# Reading a nanobody's interface with FixT

A proline opens a short helical turn in the bacterial nitrogen fixation protein FixT, offering a nonpolar ring among charged neighbours. FixT was the target here, and the binder was a nanobody. All structures and binding outcomes were computed, and none was tested by experiment.

Target sequence: MKIILSKSNDTYSVYVPKKDLEESVVDIAPEGGFGGTFTLANGWQLYIEPMDEEPRLPKTLDAKKL

Starting nanobody: QVQLQESGGGLVQAGGSLRLSCAASGSISNIKVNGWYRQAPGKLRELVAAITRRGRLIYADSVKGRFTISRDNAKNTVYLQMNSLKAEDTAVYYCNAIAIFGDDEEEYWGQGTQVTVSS

In silico complex, binder last:
Amino acid sequence: MKIILSKSNDTYSVYVPKKDLEESVVDIAPEGGFGGTFTLANGWQLYIEPMDEEPRLPKTLDAKKL
Amino acid sequence: QVQLQESGGGLVQAGGSLRLSCAASGSISNIKVNGWYRQAPGKLRELVAAITRRGRLIYADSVKGRFTISRDNAKNTVYLQMNSLKAEDTAVYYCNAIAIFGDDEEEYWGQGTQVTVSS
């Protein structure tokens, strides 16, 4: 599913168009340079395919809800 | 199906302003977010601004305070007001929409409009 990943004041947030949902990222289990498992404040876990480095944010990414 | 058409690009002096328009047609009630992206030569396409169905606004840090995204639902048109333009804003600007059809997620793009900022 598509998400918009944003960063402000060293914190990440996610917007999920499919659910019209915005949540803060409260934990990251990193894989690669950037990506892996992102835990949202509502308890959701999203998997983002690892990449070499953090992309310029905000960015629309594909994520899988675990 | 959603169709998007941009207009309003052109040549402008640094410090000037432009307003881009993105007219949407087709299955517009399924759109959940509208966005503006830009791509300069030799660079990756980047998200500039987005507006959600509920009116949440998202901006790239490089344009905050200078650019404003808005939507006129009566005209099915999304705008990007660009003020205090800089040479680094020179790019092709694309409008974008993400629409949801049941479980299907569809992304749509306009053809792009060139913005050139001269010093």
């Amino acid at each position: 599913m598509k998400i918009i990943l944003s960063k402000s004041n060293d914190t990440y947030s996610v917007y999920v168009p499919k659910k019209d949902l915005e949540e803060s990222v409260v934990d990251i289990a990193p894989e690669g340079g950037f990506g892996g498992t992102f835990t949202l404040a509502n308890g959701w876990q999203l998997y983002i395919e690892p990449m070499d480095e953090e992309p310029r944010l905000p960015k629309t990414l594909d994520a899988k809800k675990l | 199906q959603v169709q998007l058409q941009e207009s309003g690009g052109g040549l402008v002096q640094a410090g000037g302003s432009l307003r881009l328009s993105c007219a949407a047609s087709g299955s517009i009630s399924n759109i959940k977010v509208n966005g503006w992206y830009r791509q300069a030569p030799g660079k990756l396409r980047e998200l500039v601004a987005a507006i959600t169905r509920r009116g949440r606004l998202i901006y790239a840090d490089s344009v905050k305070g200078r650019f404003t995204i808005s939507r006129d639902n009566a005209k099915n048109t999304v705008y990007l007001q660009m003020n205090s333009l800089k040479a680094e804003d020179t790019a092709v600007y694309y409008c974008n929409a993400i629409a949801i059809f049941g479980d299907d997620e569809e992304e749509y793009w306009g053809q792009g409009t060139q913005v050139t900022v001269s010093s």

Numbering is sequential along each chain, without an antibody scheme. The nanobody's CDR1 loop lay against target Tyr15 and Pro17, CDR2 reached target Asp20 and Glu22, and CDR3 met target Met1, Lys2 and Lys18. Every swap was made in the binder, starting from the best design so far, called the reference.

## The acidic edge and the proline turn

Trial 1 combined Arg56Leu and Leu57Thr. Arg56 had formed a salt bridge with target Glu22, while Leu57 had no steady contact. The resulting complex was predicted to be tighter, and this design became the reference. Leu56 still packed against Glu22, and Thr57 made no lasting contact. The salt bridge seemed dispensable, although neither swap could be credited alone.

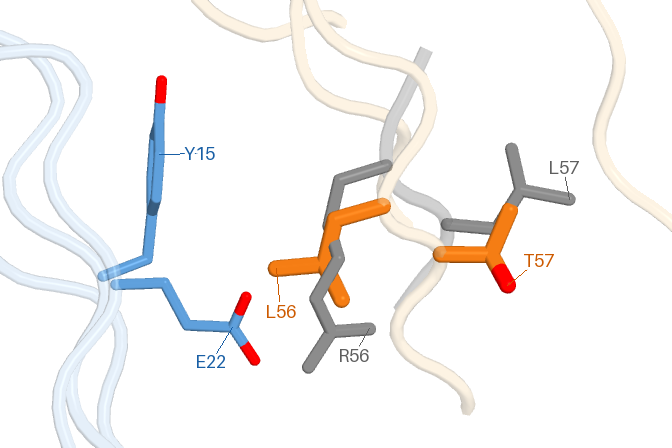
Arg56Leu and Leu57Thr near target Tyr15 and Glu22, with old side chains gray, new ones orange and target residues blue. In every panel, a dashed line is a polar contact in that particular model; the text counts only contacts that most of the models share.

Trial 2 paired Val33Phe with Arg54Tyr. Val33 had touched target Ile4 and Pro17, and Arg54 had held target Asp20 by a salt bridge and a hydrogen bond to its backbone. The predicted outcome was a loss of binding. Phe33 added contact with target Tyr15, but Tyr54 merely rested against Asp20. Lost polar bonds or crowding by the phenylalanine could have been responsible.

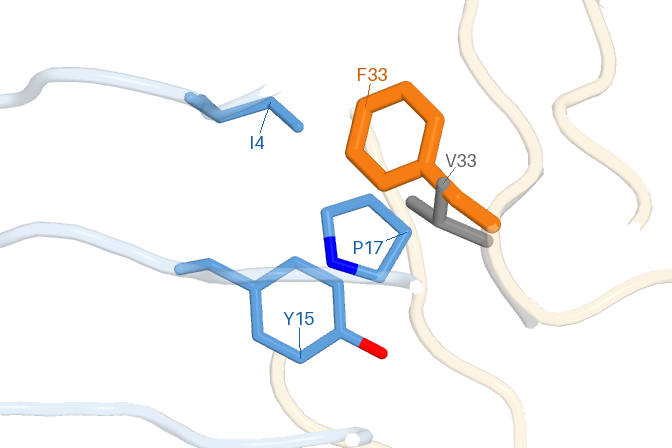
Val33Phe beside target Ile4, Tyr15 and Pro17.

## CDR3 and the target's lysines

Trial 3 made Ile100Trp, replacing a side chain that lay against target Pro17 and Lys18. In the model, this binder engaged FixT far less tightly than the reference did. No reliable bound arrangement emerged, perhaps because the indole was too large for the space.

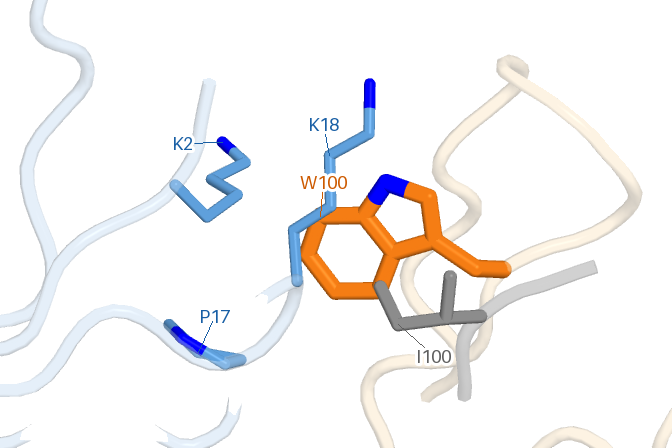
Ile100Trp near target Lys2, Pro17 and Lys18.

Trial 4 joined Lys32Tyr and Glu105Tyr. Lys32 had touched target Pro17, while Glu105 had lain along target Met1, Lys2 and Lys18, hydrogen bonding to the Lys2 backbone. The computed affinity trailed the reference's by a wide margin. The binder could not be placed with confidence, leaving it unclear which tyrosine was at fault.

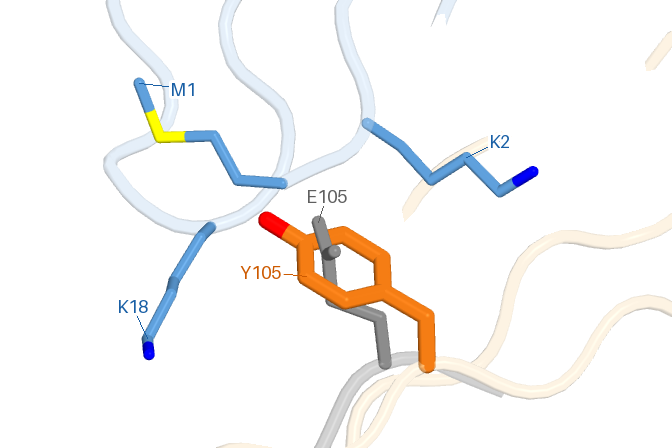
Glu105Tyr near target Met1, Lys2 and Lys18.

Trial 5 tested Asp103Tyr, where the aspartate had made a backbone hydrogen bond to target Lys18. The complex was predicted to be about as tight as before, and the swap was not kept. Tyr103 preserved the bond, plausibly because a main-chain interaction can survive a change of side chain.

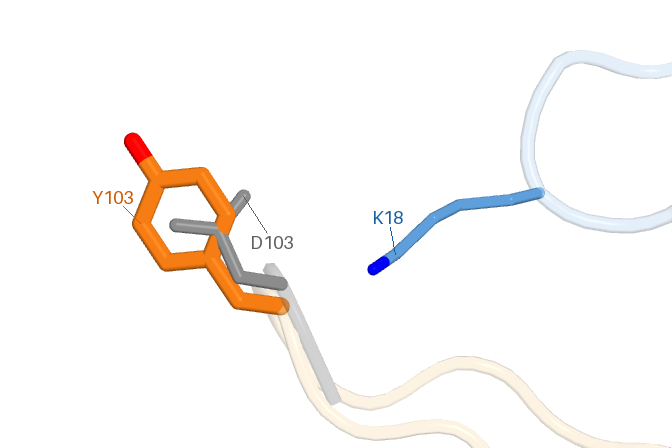
Asp103Tyr beside target Lys18.

## Both flanks of the turn

Trial 6 brought together Arg54Lys, Leu56Tyr and Asp103Glu. The old residues had contacted target Asp20, Glu22 and Lys18, respectively. The computed outcome was a gain in binding, and all three swaps entered the reference. Lys54 kept the hydrogen bond to Asp20's backbone but lost the salt bridge, Tyr56 packed against Glu22, and the longer Glu103 added a salt bridge to Lys18. The broader ring or the new charge pair may have helped.

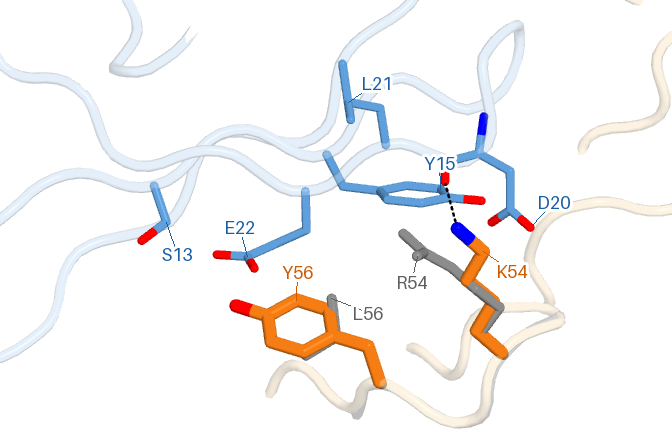
Arg54Lys and Leu56Tyr near target Tyr15, Asp20 and Glu22.

Trial 7 combined Ile100Met and Glu103Trp. Ile100 had touched target Pro17 and Lys18, and Glu103 had bonded to that lysine. This binder was predicted to engage FixT far less tightly. Met100 missed Pro17, Trp103 only grazed Lys18, and binder Lys32 lost a backbone hydrogen bond to target Tyr15. The grip on the turn appeared to have loosened from both sides.

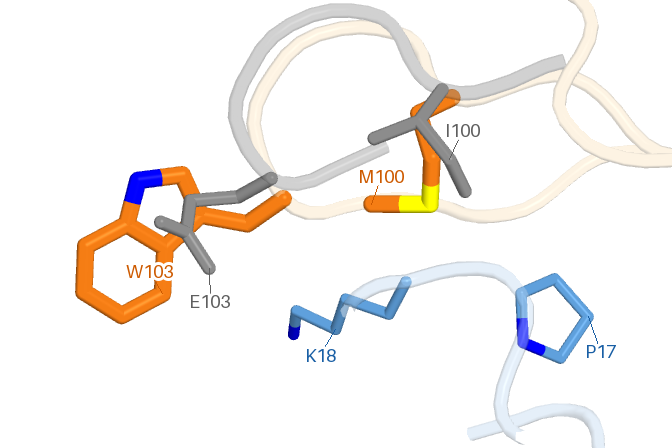
Ile100Met and Glu103Trp beside target Pro17 and Lys18.

Trial 8 made Lys54Tyr, Tyr56Arg and Ile58Leu. The first two positions had contacted target Asp20 and Glu22, and Ile58 had sat against target Ile4 and Pro58. The predicted affinity fell far below the reference's. Arg56 regained its salt bridge and Leu58 kept the same partners, but Tyr54 hardly reached Asp20, and binder Lys32 again lost its bond to target Tyr15. Those losses may have outweighed the charge pair.

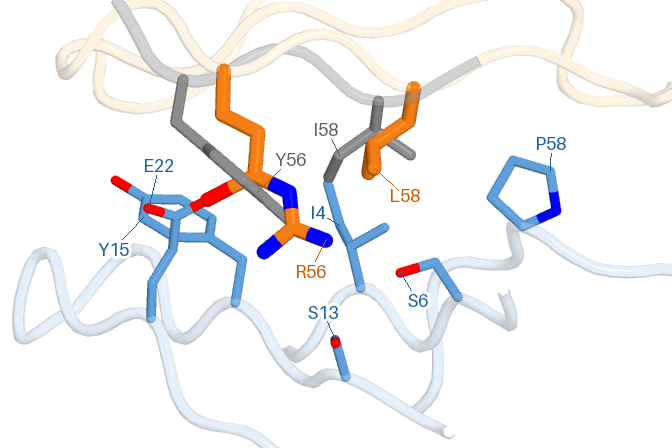
Ile58Leu and Tyr56Arg near target Ile4, Tyr15, Glu22 and Pro58.

Trial 9 paired Ile28Thr, at a position with no steady target contact, with Tyr56Arg, which removed the ring lying against target Glu22. The modelled complex was looser. Thr28 also made no steady contact, while Arg56 traded packing for a salt bridge. Binder Ile98 gained target Lys2 and binder Val33 lost target Ile4, suggesting a shift in the fit.

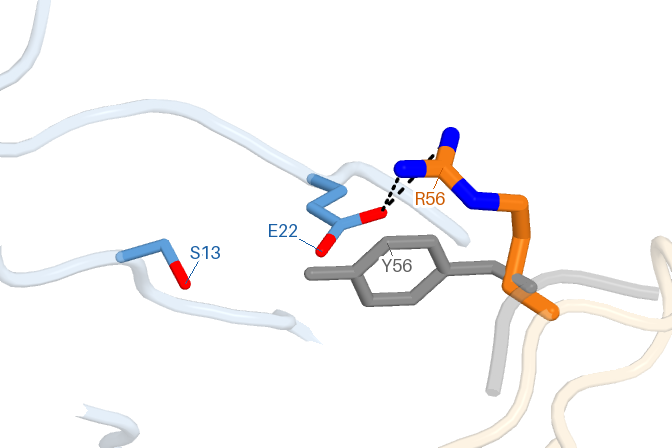
Tyr56Arg near target Ser13 and Glu22.

## Individual contacts around the turn

Trial 10 isolated Ile100Met, at the position touching target Pro17 and Lys18. The predicted result was a large loss of binding. Met100 retained only Lys18, and binder Glu103 lost its backbone hydrogen bond to that residue. Methionine is hydrophobic too, so isoleucine's compact, branched shape probably mattered. This swap alone could have explained much of trial 7.

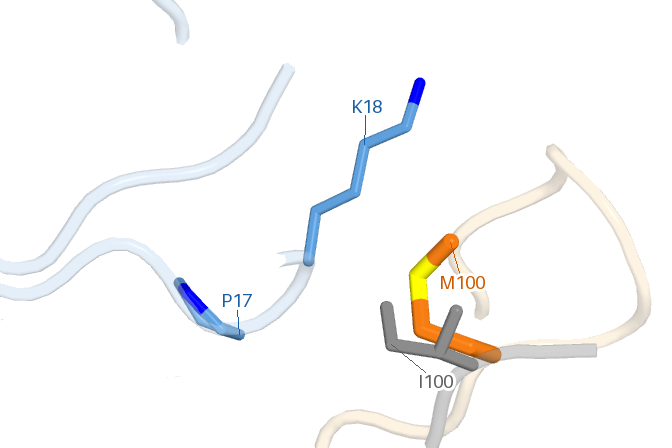
Ile100Met beside target Pro17 and Lys18.

Trial 11 repeated Ile100Trp on the newer reference, again replacing the contact with target Pro17 and Lys18. The binder was expected to engage FixT far less tightly. Once more no dependable complex emerged, consistent with a space too small for tryptophan.

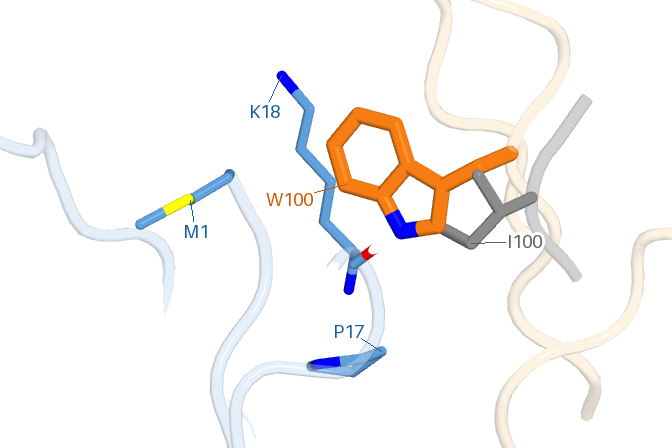
Ile100Trp near target Met1, Pro17 and Lys18.

Trial 12 tested Lys54Arg, where the lysine had touched target Asp20 and hydrogen bonded to its backbone. The computed affinity roughly equalled the reference's, and lysine stayed. Arg54 kept both contacts and restored the salt bridge, which apparently added little. Exposed charge pairs often barely repay the cost of shedding water.

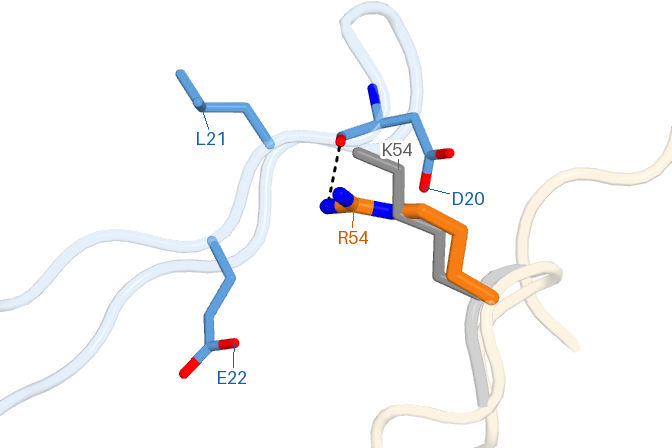
Lys54Arg near target Asp20, Leu21 and Glu22.

Trial 13 made Tyr56Arg alone, removing the ring from target Glu22. The complex was predicted to be looser. Arg56 formed a salt bridge without packing, binder Val33 lost target Ile4, and binder Lys54 lost its hydrogen bond to target Asp20. In line with trials 1 and 9, uncharged packing seemed to suit this position better than a complementary charge.

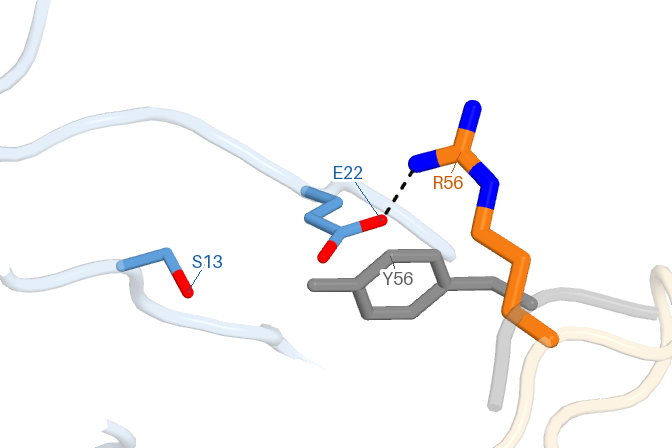
Tyr56Arg beside target Ser13 and Glu22.

Trial 14 introduced Lys32Arg. The lysine had touched target Pro17 and made a backbone hydrogen bond to target Tyr15. The predicted outcome was a gain in binding, and this design became the reference. Arg32 kept those contacts, reached target Asp20 and hydrogen bonded to the backbone of Pro17 and Lys18. Its guanidinium group can donate to several carbonyls at once, which probably outweighed the loss of binder Glu103's salt bridge to Lys18.

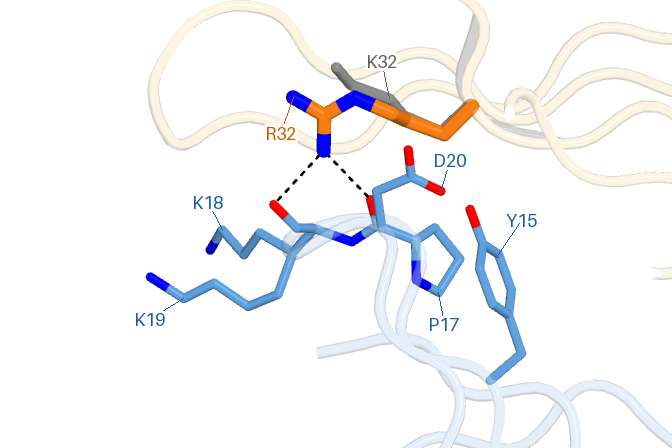
Lys32Arg among target Tyr15, Pro17, Lys18 and Asp20.

## The nonpolar contacts and the target's strands

Trial 15 combined Ile100Thr and Glu105Gly. Ile100 had touched target Pro17 and Lys18, and Glu105 had held target Met1 and Lys2. In the prediction, this binder engaged FixT far less tightly. Thr100 missed Pro17, Gly105 scarcely brushed Lys2, and binder Arg32 lost several contacts, although binder Ile98 gained Lys2. The smaller residues probably left too little surface to seat CDR3.

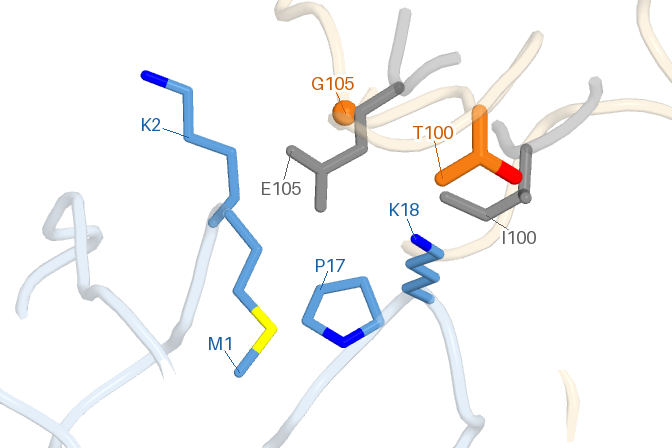
Glu105Gly and Ile100Thr near target Met1, Lys2, Pro17 and Lys18.

Trial 16 paired Ile58Leu with Ile98Thr. Ile58 had lain against target Ile4 and Pro58, and Ile98 against target Pro17. The modelled affinity trailed far behind the reference's. Both new residues kept the same partners, so the contacts did not explain the drop.

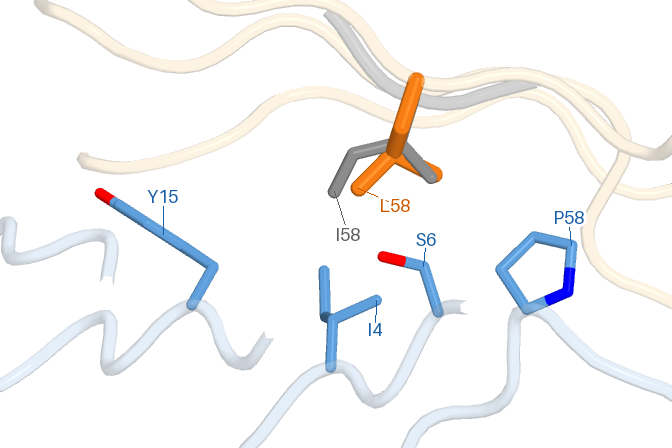
Ile58Leu near target Ile4, Tyr15 and Pro58.

Trial 17 made Thr52Ile, Tyr56Arg and Ile100Leu. The old residues had touched target Tyr15, Glu22, and Pro17 with Lys18, respectively. The complex was predicted to be far looser. Ile52 additionally reached Glu22 and Arg56 formed its salt bridge, but Leu100 missed Pro17, and binder Arg32 lost its bond to Tyr15 and its contact with target Asp20. The pattern resembled earlier losses at position 100, though the blame could not be divided.

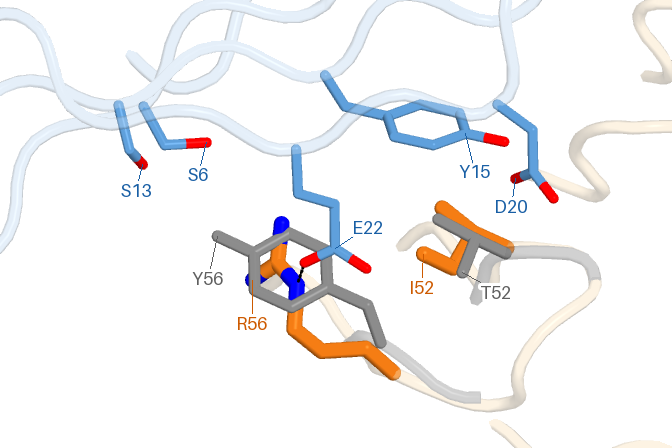
Tyr56Arg and Thr52Ile near target Tyr15, Asp20 and Glu22.

Trial 18 tested Thr52Lys, replacing a small residue set against target Tyr15. The computed outcome was a large loss of binding. Lys52 kept Tyr15 and formed a salt bridge with target Glu22, and binder Ile98 gained target Lys2. However, binder Arg32 lost its bond to Tyr15, Val33 its contact with target Ile4, and Arg53 its salt bridge to target Asp20. The longer side chain probably displaced its neighbours.

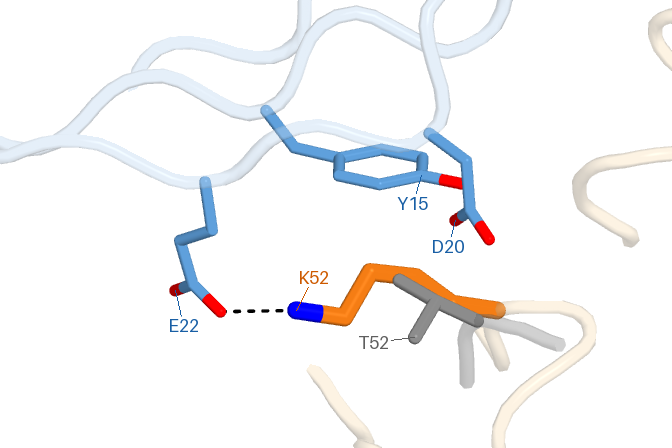
Thr52Lys among target Tyr15, Asp20 and Glu22.

Trial 19 combined Arg32Trp, Thr52Leu and Tyr56Asn. Arg32 had bonded along the target's turn, Thr52 had touched target Tyr15, and Tyr56 target Glu22. This binder was predicted to engage FixT far less tightly. Leu52 kept Tyr15, but Trp32 touched only target Asp20 and Asn56 hardly met Glu22. Binder Val33, Arg53 and Ile100 also lost contacts. Removing arginine's hydrogen bonds likely contributed.

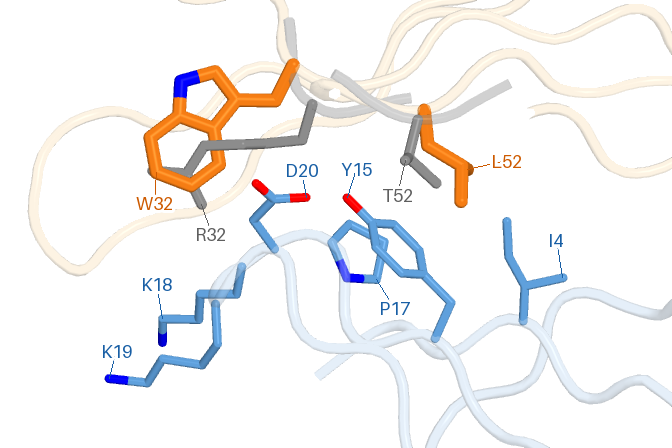
Arg32Trp and Thr52Leu near target Tyr15, Pro17 and Asp20.

## The whole interface

The best design came from trial 14 and carried Lys32Arg, Arg54Lys, Arg56Tyr, Leu57Thr and Asp103Glu relative to the start. It was predicted to bind far better than the starting nanobody, with a confidently modelled interface.

Final nanobody: QVQLQESGGGLVQAGGSLRLSCAASGSISNIRVNGWYRQAPGKLRELVAAITRKGYTIYADSVKGRFTISRDNAKNTVYLQMNSLKAEDTAVYYCNAIAIFGEDEEEYWGQGTQVTVSS

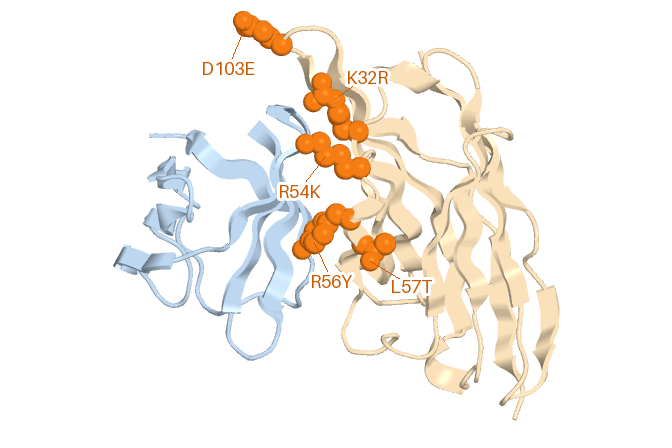
The final complex, with the target pale blue, the binder pale orange and side chains that differ from the start as orange spheres.

The predictions favored a close fit around FixT's proline turn: arginine at binder position 32 to bond with the target backbone, and isoleucine at 100 against target Pro17 and Lys18. In CDR2, they favored small Thr52 against target Tyr15, uncharged Tyr56 against target Glu22, and either lysine or arginine at 54 beside target Asp20. Binder position 103 tolerated aspartate, glutamate or tyrosine, each keeping the backbone bond to Lys18.

Binder Val33, Ile58 and Ile98 supplied nonpolar packing, and Glu105 held the target's N-terminus. They were changed only in losing combinations, so keeping them was prudent, though their individual importance remained unproven. Above all, the predictions argued against reshaping position 100, or adding a salt bridge to Glu22 at the expense of packing and neighbouring hydrogen bonds.